# An antibody Fv against a TerB family protein

The starting design is an antibody Fv that sits against the helices and C-terminal tail of a TerB family tellurite resistance protein from Cyanophyceae. Every structure and binding effect described here is computed, and however plausible, none has been measured.

Target: MDIQRPNAQPLSPDDELQLSKLKATIERAIADGRITSQELQSIKAVMWADGKVMPQELDLIRTLIHEKIAKDELIYEWY

Starting design: VH: QVQLQQSGAELVRPGTSVKISCKASGYDFTENPLGWVKQRPGHGLEWIGDIHFFFDLRNYNEKFKGKATLTADTSSSTAYMQLSSLTSEDSAVYFCATVYDFELYWGQGTTLTVSS VL: DIQMTQSSSSFSVSLGDRTTITCKASEDLKKRLAWFQQKPGNAPRLLISGASKLQTGVPSRFSGSGSGKDYTLSITSLQTEDVATYYCQQYYRSIGTFGGGTKLEIK

Folding the sequences together gives this model.
């Protein structure tokens, strides 16, 4: 049984679009199980496009990049 | 022009620790990884580990866990490698390296001599 | 761990000759294989990535080939500046391992 948090605010439409864009960018970058410096730079550029980073964006980095590297599902490729 | 400038040669006694630095310039230090390589005569090249600072990605070669600790100071664009519990097996040249724009750049190397 | 074997530790070659250096991996690298050149007193230099992609500024007399577990670096028309030790490196796994190196010497 989940308890709904009465003080939680829904993300704005712009924030939802930003999250969707970031997620798509990450998923393209990791599709073959490998990620490059150039792809990480593109991800950073998308994250910082409006000059700030949301906690939800950091969660995407954690789940789609950090956790996958830790499980050997994603390889950081130098060249 | 990307440059990696390493700290100078070290002569140390067994059982001590040493910290080798690698100062980066000419690119955004936080957007690119920095790795460390060990070279002993007769043993070739060994990748020690690497760090990507913005995304906090860290990889250590299992052989160097407990031996090497990789850190960085992003405000000074300087990476560090600490080697602990030094033995003669740690005597080597150590290189730092980064990749930028599909090119690999190296520091000049730091010679470590562990001698009793 | 992926083992990388360079079967010859050294060759003596004549200027102008064609030379090949081989590298064998213990598992399929999916062409995640790099070649490095190192001269005494210097850091290694990346020559080739992806088994066959020549790096910027590397002379066209260098080429790489291979797939699976078997890879080759070729040097045509050997020059004096090509005297060096050559290492292969796998980067199919997150911690890249190097071959033992192959030293080229002039006869």
């Amino acid at each position: 049984m989940d308890i709904q948090r009465p003080n939680a605010q829904p993300l704005s439409p712009d924030d939802e679009l930003q999250l969707s864009k970031l997620k798509a960018t990450i998923e393209r970058a990791i599709a073959d199980g490998r990620i490059t410096s150039q792809e990480l730079q593109s991800i950073k550029a998308v994250m910082w496009a409006d000059g700030k980073v949301m906690p939800q964006e950091l969660d995407l980095i954690r789940t789609l990049i950090h956790e996958k590297i830790a499980k050997d599902e994603l390889i950081y490729e130098w060249y | 022009q990307v440059q990696l400038q390493q700290s100078g040669a070290e002569l140390v006694r067994p059982g001590t620790s040493v910290k080798i630095s690698c100062k980066a310039s000419g690119y955004d230090f936080t957007e690119n990884p920095l790795g460390w390589v060990k070279q002993r005569p007769g043993h070739g090249l060994e990748w020690i580990g690497d760090i990507h600072f913005f995304f906090d990605l860290r990889n250590y070669n299992e052989k160097f866990k407990g031996k090497a600790t990789l850190t960085a100071d992003t405000s000074s664009s300087t990476a560090y490698m600490q080697l602990s519990s030094l033995t003669s097996e740690d005597s080597a040249v150590y290189f730092c390296a980064t990749v930028y724009d599909f090119e690999l750049y190296w520091g000049q190397g730091t010679t470590l001599t562990v001698s009793s | 761990d992926i083992q990388m074997t360079q079967s010859s530790s050294s060759f003596s070659v004549s200027l102008g000759d064609r030379t090949t250096i081989t590298c064998k991996a213990s598992e399929d690298l999916k062409k995640r294989l790099a070649w490095f050149q190192q001269k005494p007193g210097n850091a290694p230099r990346l020559l080739i990535s992806g088994a066959s992609k020549l790096q910027t500024g590397v002379p066209s007399r260098f080429s790489g080939s291979g797939s699976g577990k078997d890879y080759t670096l070729s040097i045509t028309s050997l020059q004096t500046e090509d005297v060096a030790t050559y290492y292969c490196q796998q980067y199919y796994r997150s911690i890249g391992t190097f071959g033992g190196g192959t030293k080229l010497e002039i006869k």

Numbering runs sequentially along each chain, without an antibody numbering scheme. Antibody residues are marked VH or VL, and unmarked residues belong to the target.

VH Phe55 in CDR-H2 rests on the helical residues Leu40, Ile43, Lys44 and Ile61, while VH Glu31 forms a salt bridge with Lys44. In the tail, Trp78 lies against VH, and Tyr79 sits between the two chains. VL Arg32 pairs with Glu77 but is also near the positively charged Arg34. Each variant is compared with the baseline, the best design up to that point.

## 1. VH F55Y, A97N; VL R32K, S49T

These four mutations are predicted to destabilize the complex. VH Tyr55 reaches Ile65 but gives up Ile43, Lys44 and a backbone hydrogen bond to His66, perhaps because its hydroxyl fits poorly in this largely nonpolar patch. VH Asn97 moves against Trp78, while both VL replacements keep their predecessors' partners.

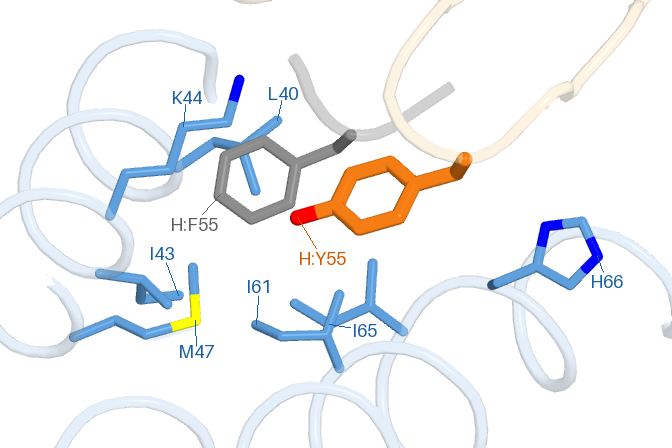
VH F55Y beside target Leu40, Ile43, Lys44, Ile61 and His66, with the old side chain gray, the new one orange and the target blue. Each close-up shows one of several predicted models, with close polar atoms joined by dashes; the description keeps to bonds found in a majority of the models.

## 2. VH G35S; VL A34I

The pair is predicted to be harmful. VL Ile34 touches Tyr79 as alanine did, and VH Ser35 still only grazes Trp78. However, VH Pro33 and VH Asp50 lose Trp78 as other contacts form, suggesting that the added bulk shifts the tail.

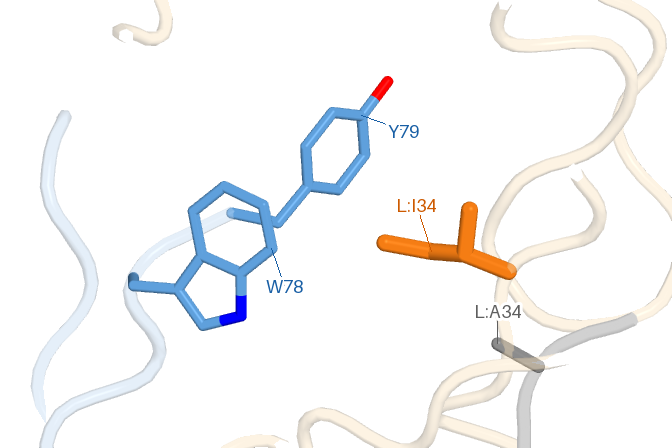
VL A34I with target Trp78 and Tyr79.

## 3. VH L34M, V99E

Together, these mutations are predicted to stabilize the complex, and they enter the baseline. VH Glu99 in CDR-H3 keeps valine's contact with Trp78 and adds hydrogen bonds to Ser37 and Tyr76, whose hydroxyls suit a carboxylate. This seems the likelier source of the gain, since VH Met34 remains at the fringe of Trp78.

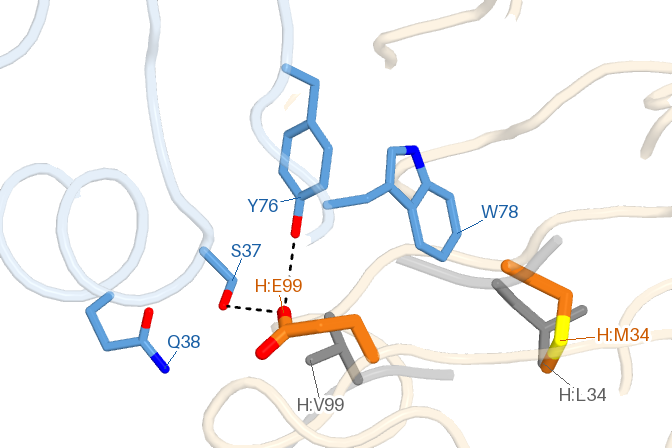
VH V99E and L34M with target Ser37, Gln38, Tyr76 and Trp78.

## 4. VH R58I; VL Y92R, S94R

This combination is predicted to be harmful. VL Arg94 gains contact with Asp72 and a hydrogen bond to the Ile69 backbone. VL Arg92 keeps its backbone bond to Arg34 but brings another positive charge near it, and repulsion may outweigh the gains. VH position 58 has no lasting contact before or after.

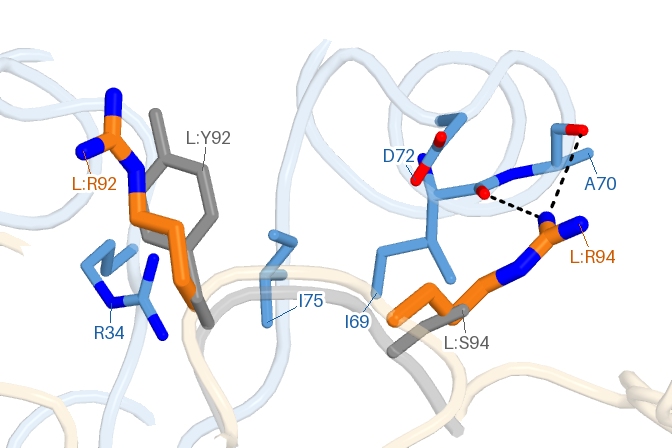
VL S94R and Y92R with target Arg34, Ile69 and Asp72.

## 5. VH F54I, F55Y; VL Y92K

A large destabilization is predicted. VH Ile54 largely loses the contact that phenylalanine made with Lys44. VH Tyr55 bonds to the Leu40 backbone but again loses Ile43, Lys44 and the His66 hydrogen bond, so the hold on the helices probably suffers at both positions. VL Lys92 keeps the backbone bond to Arg34.

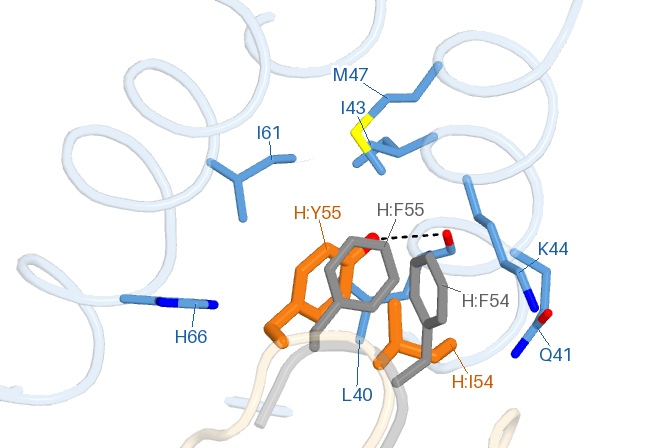
VH F55Y and F54I with target Leu40, Ile43, Lys44 and His66.

## 6. VH T30S, N32S

The two serines are predicted to be harmless, without a gain, so the baseline stays. VH position 30 only brushes Lys44 either way, and VH Ser32 gives up asparagine's faint contacts with Ser37 and Gln41. There was apparently little to lose.

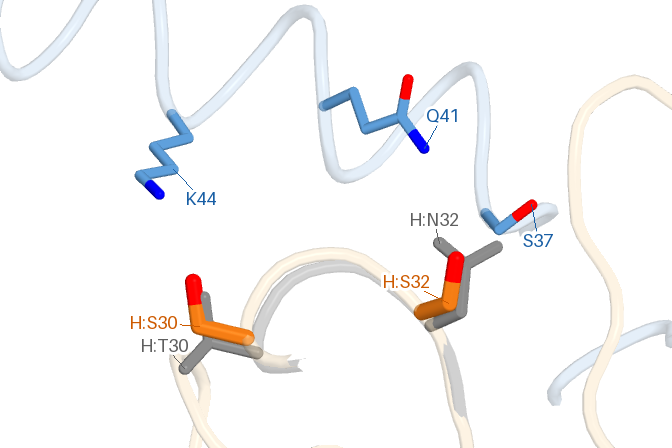
VH T30S and N32S with target Ser37, Gln41 and Lys44.

## 7. VH L57T, R58T, F102G

Little change in stability is predicted, and the baseline is kept. VH Thr57 retains His66 and Ile69 but loses Leu40 and Ile65, which VH Phe54 and VH Phe55 respectively pick up. VH Gly102 trades ring contacts with Thr36 and Gln38 for a backbone hydrogen bond to Ser37. These exchanges may cancel, while VH position 58 stays clear of the target.

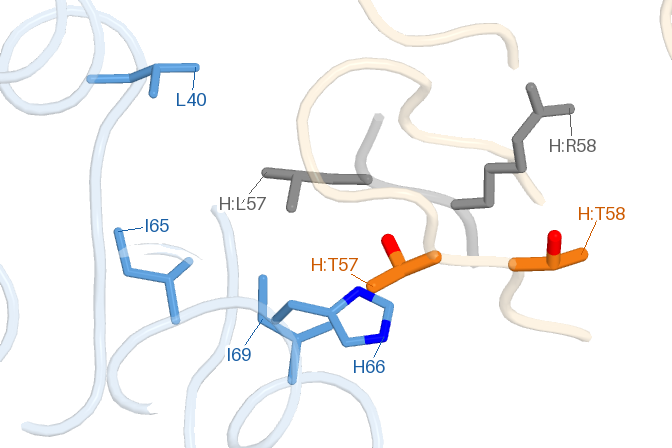
VH L57T and R58T with target Leu40, Ile65, His66 and Ile69.

## 8. VH E31D, N32Y; VL Y92V

This set is predicted to be helpful and becomes the baseline. VH Tyr32 lies against Ser37 and hydrogen-bonds to Gln41, both of which the shorter asparagine scarcely reached. VH Asp31 preserves the Lys44 salt bridge, and VL Val92 preserves the backbone bond to Arg34. The tyrosine is the most evident addition, though it is not tested alone.

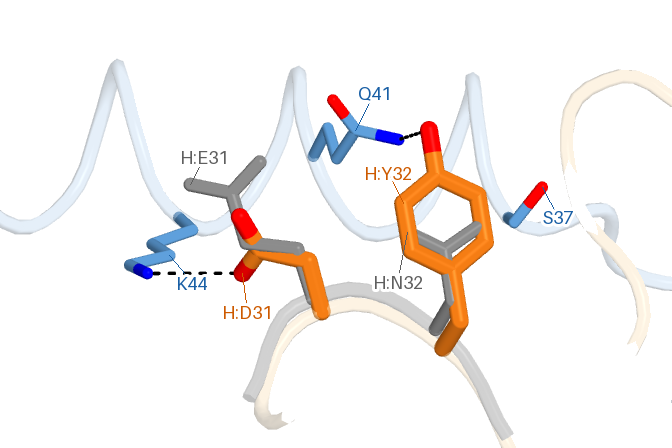
VH E31D and N32Y with target Ser37, Gln41 and Lys44.

## 9. VH D50S; VL Y91N

The prediction for this pair is strongly harmful. VH Ser50 still touches Trp78, and VL Asn91 still bonds to Arg34 through the backbone, but the ring that lay against Tyr79 is gone. VL Ala34 also loses Tyr79, and the hydrogen bonds to Gln41 and Tyr76 disappear. The VL Tyr91 ring may help position the whole tail.

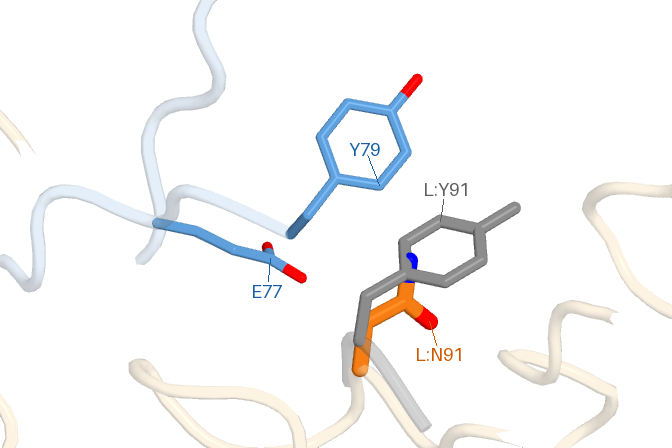
VL Y91N with target Glu77 and Tyr79, the old binder laid onto the new pose.

## 10. VH Y32H, E99Y

These mutations are predicted to leave stability about the same and are not carried forward. VH His32 keeps the Gln41 hydrogen bond but loses Ser37. VH Tyr99 gives up both of glutamate's hydrogen bonds and touches Tyr79 as well as Trp78, so aromatic packing may compensate for the lost polar contacts.

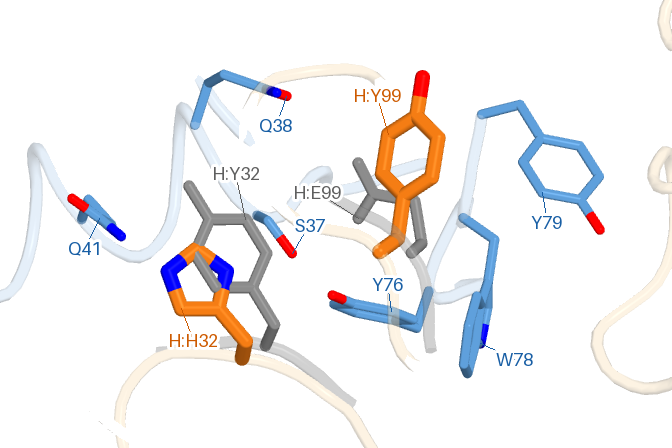
VH E99Y and Y32H with target Ser37, Gln41, Tyr76, Trp78 and Tyr79.

## 11. VH G35P; VL R32Y, V92M, S94Y

The complex is predicted to be destabilized. VL Tyr32 lies against Arg34, Ile75 and Glu77, without the salt bridge, and VH Pro35 presses on Trp78. VL Met92 loses the backbone bond to Arg34, VL Tyr94 exchanges a hydrogen bond to Asp72 for contact with Ile69, and VH Phe55 loses its bond to His66. The new packing apparently does not repay these polar losses.

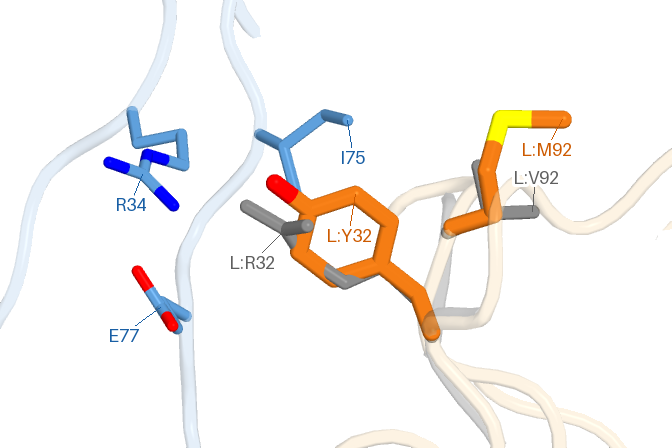
VL R32Y and V92M with target Arg34, Ile75 and Glu77, the old binder laid onto the new pose.

## 12. VH R58Y, F102N; VL R32D, Q89I

These four are predicted to destabilize the complex severely. VL Ile89 cannot make glutamine's hydrogen bond to Tyr79, and VH Asn102 loses Tyr79 and Thr36, so the terminal tyrosine loses support from both chains. Glycine was tolerated at VH 102, which casts more suspicion on the VL changes. VL Asp32 loses the Glu77 salt bridge and hardly reaches Arg34 despite its opposite charge. VH Tyr58 makes no lasting contact.

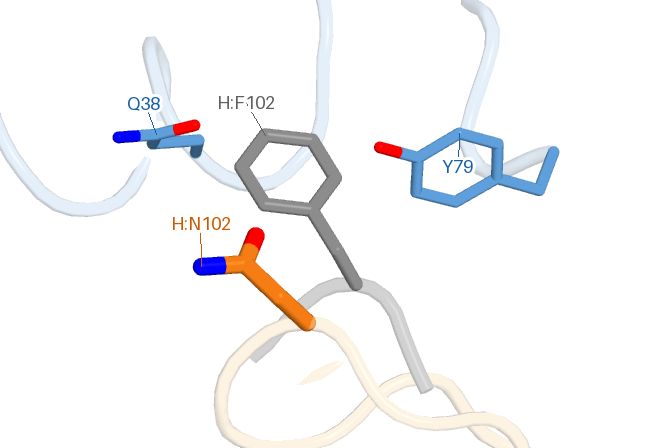
VH F102N with target Gln38 and Tyr79, the old binder laid onto the new pose.

## 13. VH F55S, D101N; VL Q89M

This trio is predicted to be very harmful. VH Ser55 is too small to cover Leu40, Ile43, Lys44, Met47 and Ile61, and the His66 backbone bond goes too. VL Met89 touches Tyr79 but no longer hydrogen-bonds to it. Either loss could matter, whereas VH Asn101 gives up only a faint contact with Gln38.

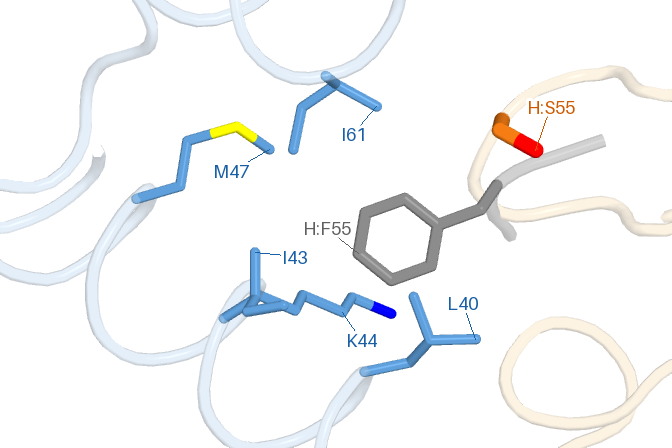
VH F55S with target Leu40, Ile43, Lys44, Met47 and Ile61.

## 14. VH T30V; VL R32Y, S94K, G96P

Stabilization is predicted, and all four mutations join the baseline. VL Lys94 replaces serine's hydrogen bond to Asp72 with a salt bridge and also bonds to the Ile69 backbone. VL Tyr32 keeps contact with Arg34 without the like charge, at the cost of the Glu77 salt bridge. VL Val92 loses its bond to Arg34, while VH Val30 and VL Pro96 add no contacts. Because VL R32Y also appeared in variant 11, and arginine at VL 94 in variant 4, the benefit probably depends on the combination.

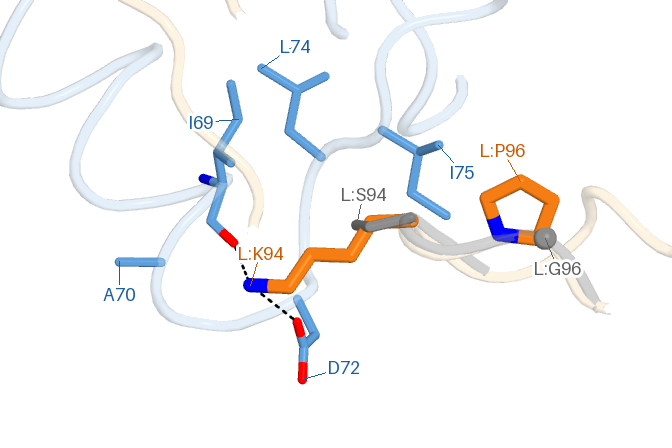
VL S94K and G96P with target Ile69, Ala70 and Asp72.

## 15. VH F55I, L57T

The pair is predicted to be harmless but no improvement, leaving the baseline in place. VH Ile55 touches only Leu40 and Ile65, yet keeps the His66 backbone bond that tyrosine and serine lost. VH Thr57 retains just Ile69, while VH Phe54 spreads onto Leu40 and Met47. A smaller nonpolar residue seems acceptable at VH 55 when that bond survives and a neighbor fills in.

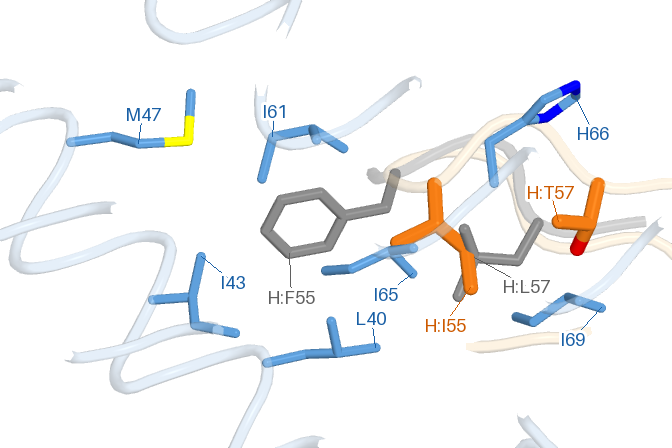
VH F55I and L57T with target Leu40, Met47, Ile65, His66 and Ile69.

## 16. VH D50S, N59I, F102S; VL Y32H

The predicted effect is neutral, so these mutations are not kept. VH Ile59 gains Ile69 and Tyr76, possibly offsetting VH Ser102's loss of Thr36, Gln38 and Tyr79. VL His32 still meets Arg34, and VH Ser50 still meets Trp78. Tolerance of VH D50S here points to VL Y91N as the likelier cause of the loss in variant 9.

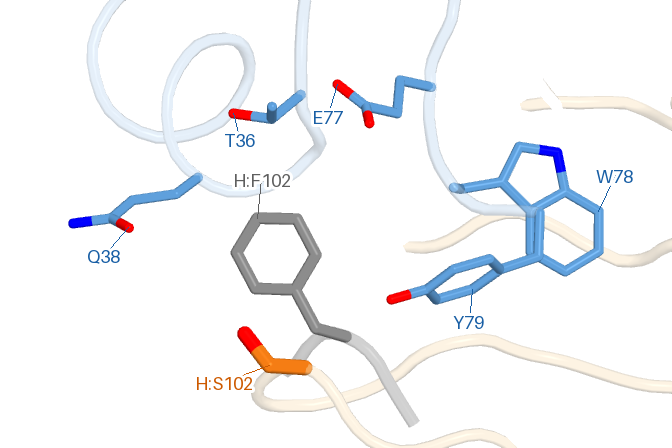
VH F102S with target Thr36, Gln38 and Tyr79.

## The final design and what the target wants

The best design is variant 14, which carries VH T30V, E31D, N32Y, L34M and V99E with VL R32Y, Y92V, S94K and G96P. Its modelled interface is confident, and its complex is predicted to be far more stable than the starting one.

Final design: VH: QVQLQQSGAELVRPGTSVKISCKASGYDFVDYPMGWVKQRPGHGLEWIGDIHFFFDLRNYNEKFKGKATLTADTSSSTAYMQLSSLTSEDSAVYFCATEYDFELYWGQGTTLTVSS VL: DIQMTQSSSSFSVSLGDRTTITCKASEDLKKYLAWFQQKPGNAPRLLISGASKLQTGVPSRFSGSGSGKDYTLSITSLQTEDVATYYCQQYVRKIPTFGGGTKLEIK

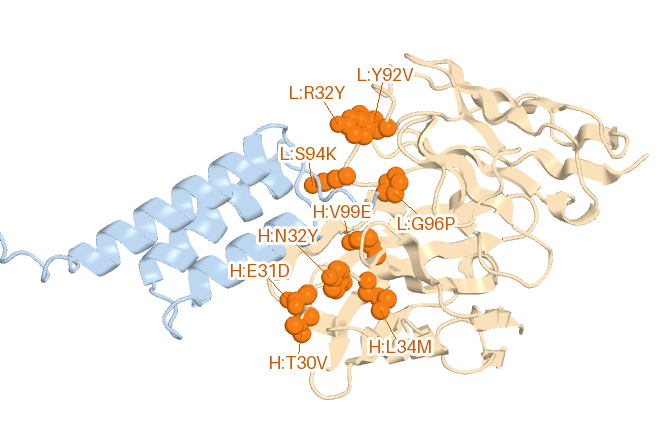
The final complex, with the target pale blue, the binder pale orange and side chains that differ from the start as orange spheres.

Since mutations were always grouped, individual preferences are inferences. On the helices, the predictions favor phenylalanine at VH 54 and a nonpolar residue at VH 55, phenylalanine or isoleucine, that covers Leu40 and keeps the backbone bond to His66. Around the tail, they favor an aromatic ring at VL 91 and a hydrogen-bonding glutamine at VL 89 for Tyr79, with small residues at VH 35 and VL 34.

At the polar edges, they favor an acid at VH 31 for Lys44, tyrosine or histidine at VH 32 for Gln41, and lysine at VL 94 for Asp72, alongside an uncharged ring at VL 32. VH 99 can use glutamate's hydrogen bonds or tyrosine's packing, and VH 57 and VH 102 tolerate smaller residues. The predictions argue against tyrosine or serine at VH 55, positive charge at VL 92 beside Arg34, and removing the support that VL 89 and VL 91 give Tyr79.